Interviewer: The target is YitI, an uncharacterized N-acetyltransferase from Bacillus subtilis, and the starting design is a 74-residue minibinder.

Target sequence: MLEVKTISVEDTYEIRHRILRPHQSIEQCKYKEDHAEGSFHLGVFYDGTLISIASFSPQSQPLLTEASAYRLRGMATLEGYRDQKAGSTLIKHAEHKLAESGVQAVWCNARHHVKGYYAKLGWKELGEPFDIPGIGNHIVMYKTLRTSR

Starting design: MIEEIIEAIKIAIKKKEKEFEELAKKNPELVKEYASPEYKKYINIPPPEIDKLIQIQQEISYLKKQLKELEKKQ

This is the structural model for those sequences.
Amino acid sequence: MLEVKTISVEDTYEIRHRILRPHQSIEQCKYKEDHAEGSFHLGVFYDGTLISIASFSPQSQPLLTEASAYRLRGMATLEGYRDQKAGSTLIKHAEHKLAESGVQAVWCNARHHVKGYYAKLGWKELGEPFDIPGIGNHIVMYKTLRTSR
Amino acid sequence: MIEEIIEAIKIAIKKKEKEFEELAKKNPELVKEYASPEYKKYINIPPPEIDKLIQIQQEISYLKKQLKELEKKQ
């Protein structure tokens, strides 16, 4: 059974480190924006075990005209749990939470080859793909948020 | 005037390209690691320094597109 909860940024560090940078320090897994006003962090629990994380911070994006936007960062799911839809469950929870708070859009930088994952969640491409010298091709993915009010 | 806007955009591009180069030179091992085939499996969680490089290049790409559109209108 999947359960999405707000967690502390400190709760994200083990998964960030284990999945993303097993050969680097935990300090290299910390973002300045983790503590920005309005930031929050979500975890997905499978039968009480934290298996997936993501972080959300207020951040504008040059191609978005919405006055209030959040950026998704630091999304990871433990290997062995990726068939549980933890990431999609987390993102849908975040979309609802942000929409209720009056936030107008959410976005992320994605490697171009994984844009389909976000497209299945109803996110759209923003602008054109951009190639980063020495790193690779990326695309901004975003979703306009609507409240039921 | 369109000419003044075009020049301002060119200056902004050069400034951001320099910023990109300086940050990348300070972090050569992170750039190499993030570009590696192994690291490409870990999408959406770049090191903070690499995350900044991504953002700078995105801004450069946007400005270059704007510049190209304005130059077509001359």

How does the design sit?

Designer: Every structure and binding outcome here is a computational prediction, not a measurement. The binder's loop at 42–47 lies along target I19, L20 and G74–A76, with its N44 hydrogen-bonding to target G74 and Y118. In the binder's fourth helix, D51 forms salt bridges with target R71 and R73, and I54 rests against target N109, F130 and I132. Binder Y34, in the second helix, holds target R111 and I135.

Interviewer: What does I45L do in that loop?

Designer: It is expected to enhance affinity greatly, and this mutant becomes the reference. Isoleucine touches target L20, G74, M75 and A76; leucine keeps L20 and G74 and reaches R16 and Y31. Moving the side chain's branch away from the backbone may let the loop settle more comfortably.

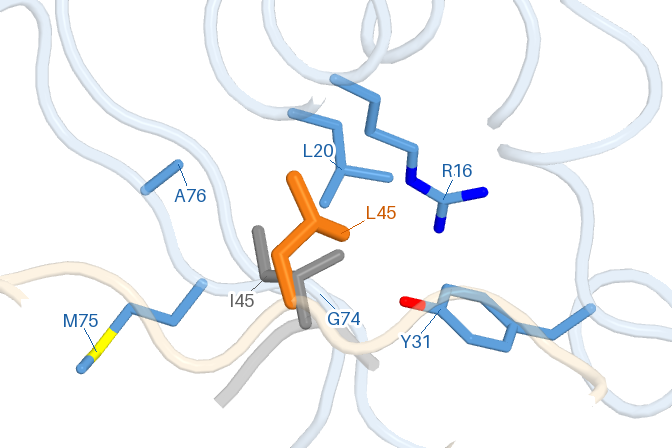
I45L near target R16, L20, Y31 and G74–A76, with the old side chain gray, the new one orange and target residues blue. Each close-up shows one of several predicted models, with close polar atoms joined by dashes; the description keeps to bonds found in a majority of the models.

Interviewer: What about Y34D/Y62V?

Designer: The pair is predicted to be very harmful, and no reliable binding pose emerges. In the reference, these tyrosines cover target R111 and I135, and target P62 and L63, respectively. Smaller side chains probably cover less, though either edit could be responsible.

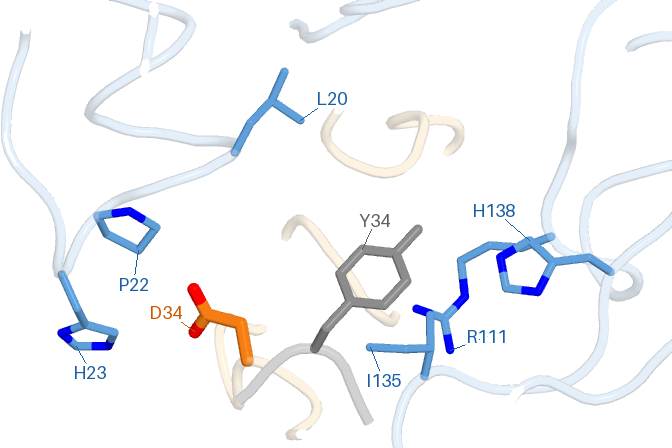
Y34D with target L20, P22, H23, R111, I135 and H138.

Interviewer: And P46R/I54V?

Designer: This mutant is predicted to be helpful and becomes the reference. Arginine keeps the loop's backbone hydrogen bond to target Y31 and adds one to the backbone of target N109, despite approaching the positive target R71. Valine retains isoleucine's neighbours, target N109, F130, I132 and H138. The added bond may help, but the edits aren't tested separately.

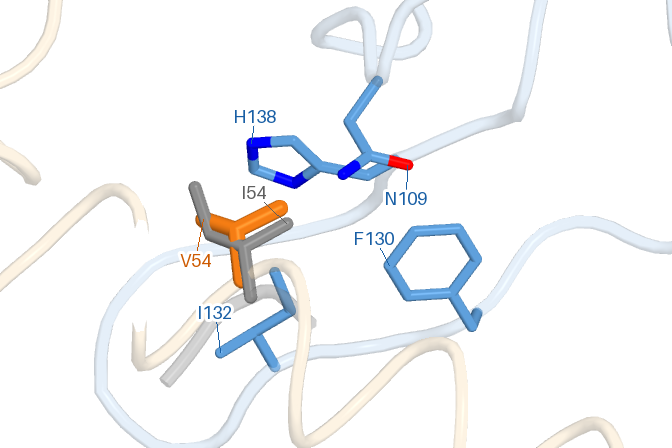
I54V among target N109, F130, I132 and H138.

Interviewer: How does Y34F/Q58E fare?

Designer: It is expected to reduce affinity, so the reference stays. Phenylalanine still meets target R111 and I135, and glutamate preserves glutamine's contacts with target Q61, F130 and V140. Those contacts don't explain the decline, although binder N44 and Q55 lose their hydrogen bonds to target N109.

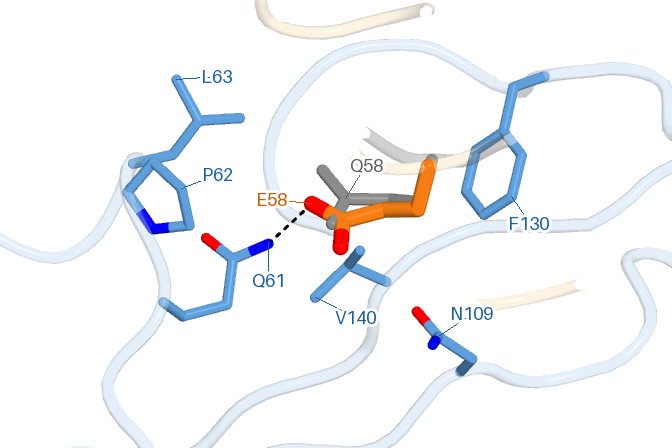
Q58E with target Q61, P62, L63, N109, F130 and V140.

Interviewer: Suppose we take E33F/I43L/L45M.

Designer: Together they are predicted to be harmless, with no gain to carry forward. Phenylalanine finds target H23, leucine at 43 trades target Y118 for V114, and methionine stays against target L20 and G74 while bonding through its backbone to target M75. The loop seems to accept exchanges among these hydrophobic residues.

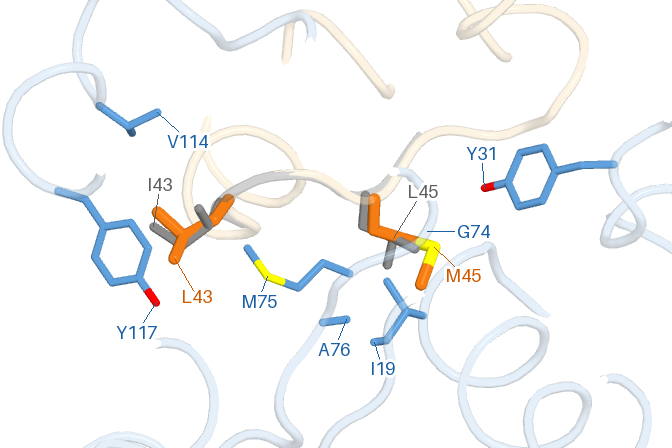
L45M and I43L with target I19, Y31, G74–A76, V114 and Y117.

Interviewer: What happens with K40A/K41G/I50L?

Designer: A large reduction in affinity is expected. In the binder's third helix, alanine loses K40's side-chain contact with target R111 and H113, and glycine loses K41's salt bridge to target E79. Position 50 only grazes target I135 either way. Lost coverage or a glycine-loosened helix could be the cause.

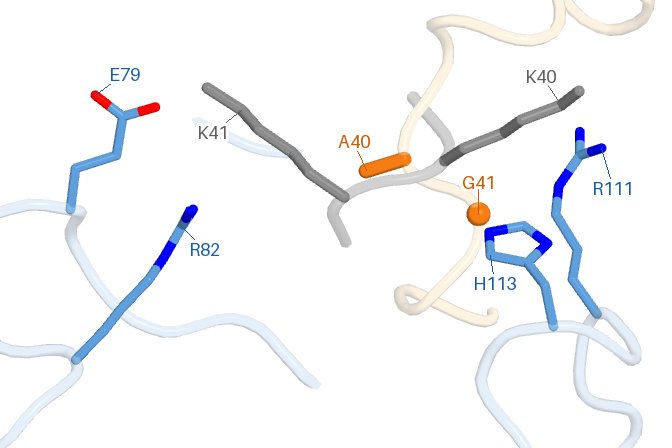
K40A and K41G near target E79, R82, R111 and H113.

Interviewer: And K41Y alone?

Designer: It is predicted to be harmless, and the reference stands. Lysine pairs with target E79 but also lies near the like-charged target R82. Tyrosine gives up both and leans against target H113 and V114, suggesting that the salt bridge is dispensable.

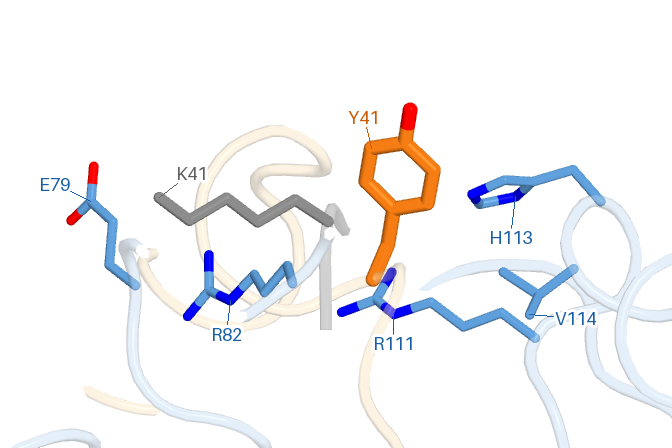
K41Y with target E79, R82, R111, H113 and V114.

Interviewer: What if it comes as A35F/Y39D/K41Y?

Designer: That combination is predicted to be severely harmful, leaving the binder's placement uncertain. Since K41Y alone is tolerated, suspicion falls on the others. Aspartate removes a tyrosine that touches target L20 and bonds to its backbone, while phenylalanine adds bulk where alanine just brushes target G134 and I135.

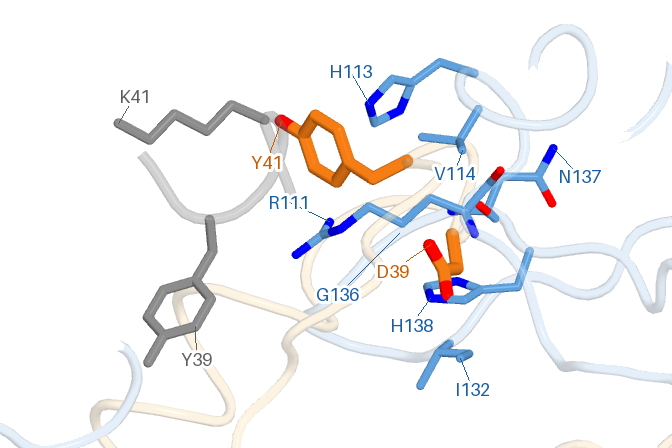
K41Y and Y39D laid onto the earlier design's pose, with target R111, H113, V114, I132 and G136–H138.

Interviewer: Where does L45E/Y62L land?

Designer: It is expected to reduce affinity sharply. Glutamate makes hydrogen bonds to the backbone of target G74 and M75, but puts a charge where leucine meets the nonpolar target I19, L20 and A76. Taking that charge out of water may be costly. Leucine at 62 still touches target P62 and L63, though it can't be cleared of blame.

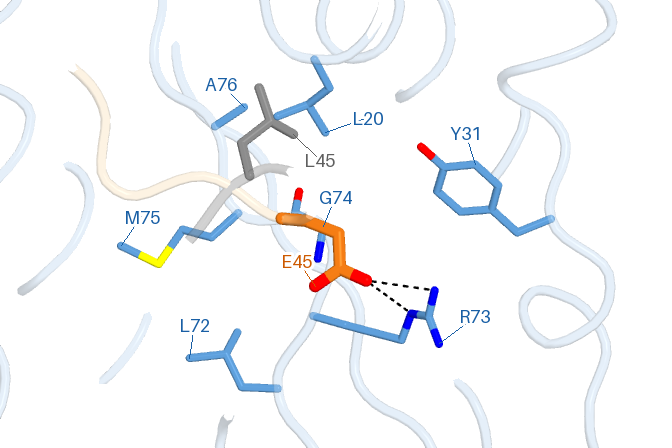
L45E with target L20, Y31 and L72–A76.

Interviewer: What about P47W in the loop?

Designer: The edit is predicted to be very harmful, and the model cannot place the binder with confidence. Proline sits against target L20 just before the binder's fourth helix. Tryptophan is much larger and lacks proline's backbone constraint, so it may disturb both fit and loop shape.

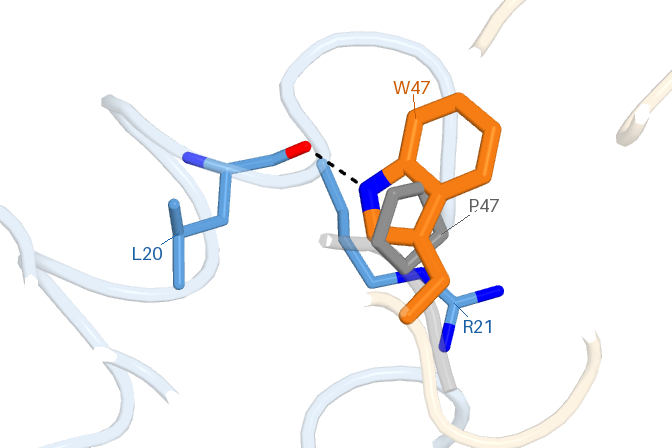
P47W beside target L20 and R21.

Interviewer: And L45G?

Designer: It is predicted to be harmless, though it isn't kept. Leucine's contacts with target I19, L20, G74 and A76 vanish, and a backbone hydrogen bond to target M75 appears. A large side chain is apparently optional here. Leucine, methionine and glycine all lack isoleucine's branch next to the backbone, which may matter more.

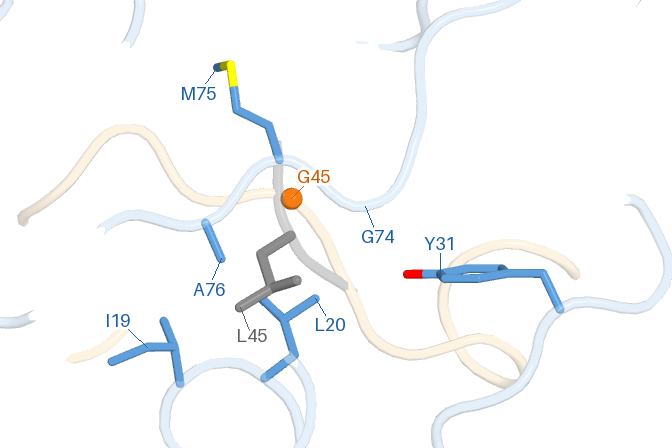
L45G with target I19, L20, Y31 and G74–A76.

Interviewer: What does L53I do in the fourth helix?

Designer: Affinity is expected to stay about the same, and so does the reference. Leucine skims target I135, and isoleucine skims that and I132. Such marginal contact probably gives the target little to distinguish.

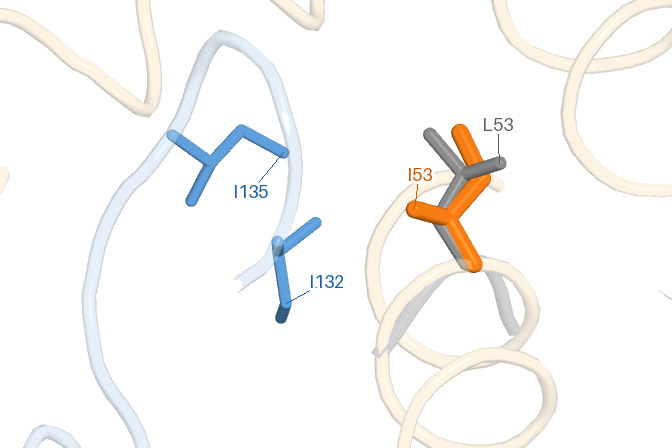
L53I near target I132 and I135.

Interviewer: How about I43V/E49K/Y62K?

Designer: These edits are predicted to be strongly harmful, with no dependable pose. Valine shortens a side chain lying against target M75, Y117 and Y118. E49K reverses the charge paired with target R21, and Y62K replaces a ring beside target P62 and L63 with a charged chain. Any of them could contribute.

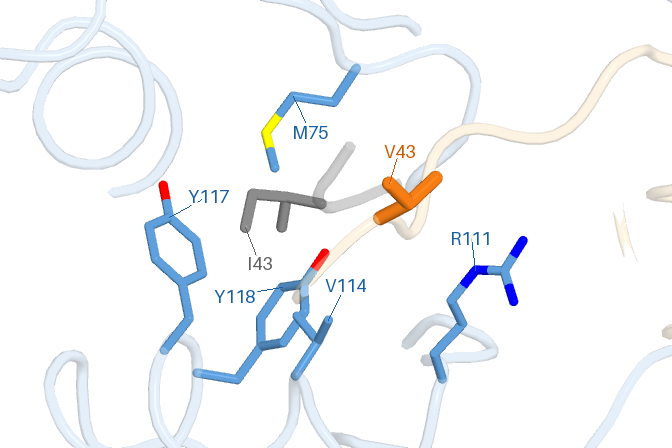
I43V laid onto the earlier design's pose, with target M75, R111, V114, Y117 and Y118.

Interviewer: And P47L?

Designer: Leucine is expected to reduce affinity, though less than tryptophan. It still touches target L20, but binder E49 loses its salt bridge to target R21, and binder D51 its contact with target Y31. Both replacements suggest that proline's compact, rigid ring positions the start of the helix.

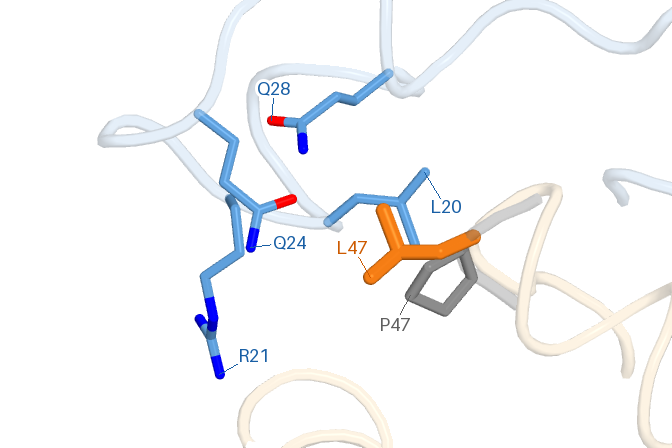
P47L with target L20, R21, Q24 and Q28.

Interviewer: What comes of K41N?

Designer: It is predicted to be harmless, so we keep the reference. Asparagine drops the salt bridge to target E79 and hardly reaches target R82. As with tyrosine, losing an attraction and a repulsion together may roughly cancel.

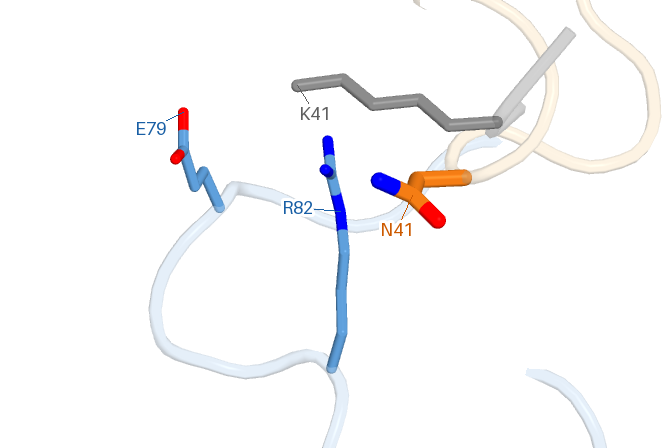
K41N near target E79 and R82.

Interviewer: What about E33F/I43Y/Q57Y?

Designer: This mutant is expected to enhance affinity and becomes the reference. Phenylalanine settles against target L20, which glutamate only grazes. Tyrosine at 43 keeps target Y117 and exchanges M75 and Y118 for V114, while tyrosine at 57 covers the same target F130, I132 and P133 as glutamine. Binder Y34 also gains a hydrogen bond to target H138. Rings plausibly suit these nonpolar patches, but no single edit earns the credit.

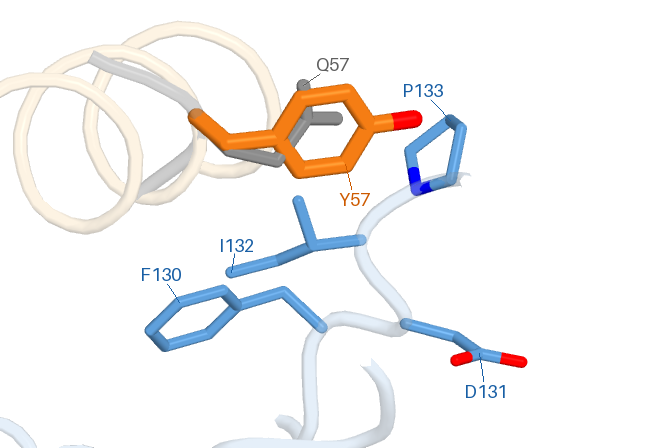
Q57Y against target F130, D131, I132 and P133.

Interviewer: And F33Y/Y34L?

Designer: The prediction is that they are very harmful. Tyrosine at 33 only brushes target I19, L20 and P22. Leucine at 34 makes no lasting contact, giving up the old tyrosine's hold on target R111, I135 and H138. That loss seems the likelier cause, though both positions loosen.

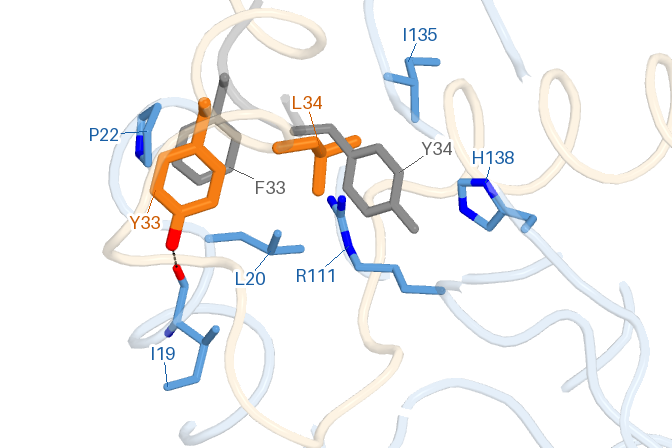
F33Y and Y34L with target I19, L20, P22, R111, I135 and H138.

Interviewer: What does V54Y do?

Designer: It is expected to reduce affinity greatly, and no trustworthy pose results. Valine nestles among target N109, F130, I132 and H138. That space accommodates isoleucine too, but probably not a tyrosine ring.

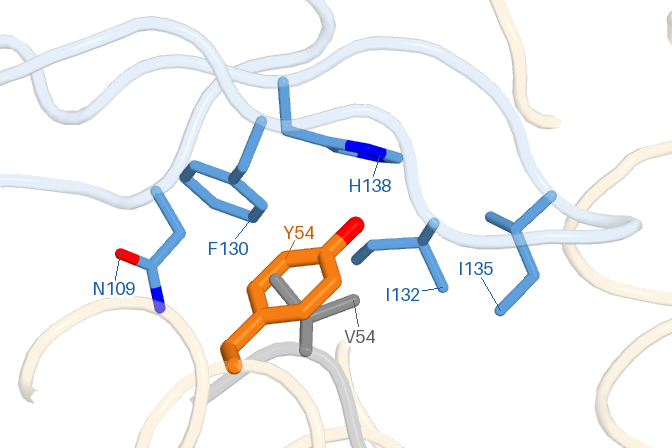
V54Y with target N109, F130, I132, I135 and H138.

Interviewer: And L30K/Y34W?

Designer: The pair is predicted to be harmful and is left behind. Lysine leaves leucine's partner, target R21, to hydrogen-bond with target Q24. Tryptophan keeps the backbone bond to target R111 but turns to target L20, away from I135 and H138. It may fit tyrosine's site poorly, although the lysine could also matter.

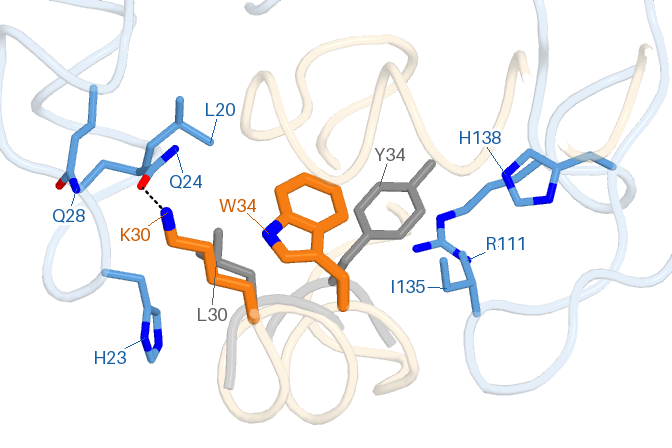
Y34W and L30K with target L20, H23, Q24, Q28, R111, I135 and H138.

Interviewer: Which design comes out best overall?

Designer: The one carrying E33F/I43Y/I45L/P46R/I54V/Q57Y. Its interface is modelled with confidence, and it is expected to enhance affinity greatly over the start.

Final design: MIEEIIEAIKIAIKKKEKEFEELAKKNPELVKFYASPEYKKYYNLRPPEIDKLVQIYQEISYLKKQLKELEKKQ

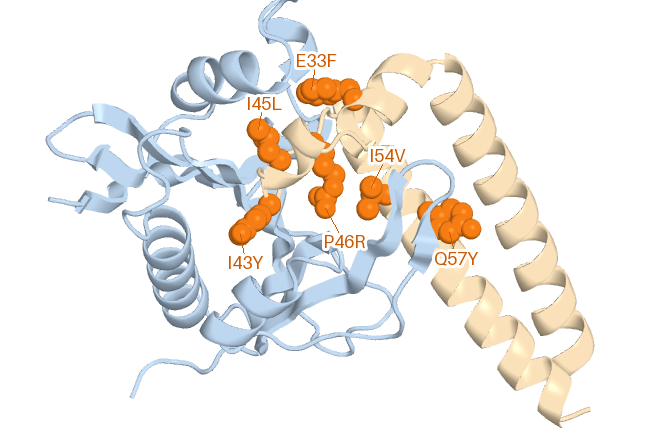
The whole final complex, with the target pale blue, the binder pale orange and side chains that differ from the start as orange spheres.

Interviewer: What does this target want from a binder?

Designer: The predictions favor a loop whose backbone bonds to target G74 and M75, through binder N44 and L45. Position 45 accepts leucine, methionine or glycine, while isoleucine does worse and a negative charge looks risky. Position 47 favors proline over larger residues.

In the fourth helix, the predictions favor a compact hydrophobic side chain at 54, with no room apparent for tyrosine. Binder D51 and E49 supply negative partners for target R71, R73 and R21, though neither is tested alone. Aromatics at 33, 43 and 57, along with arginine at 46, are supported only as parts of combinations.

Tyrosine looks worth keeping at 34, against target R111, I135 and H138, and at 62, against target P62 and L63. Every mutant replacing either fares worse, although always with other edits present. Positions 41 and 53 appear more forgiving. The main things to avoid are bulk at 47 and 54, and charges on the nonpolar patches that the binder covers.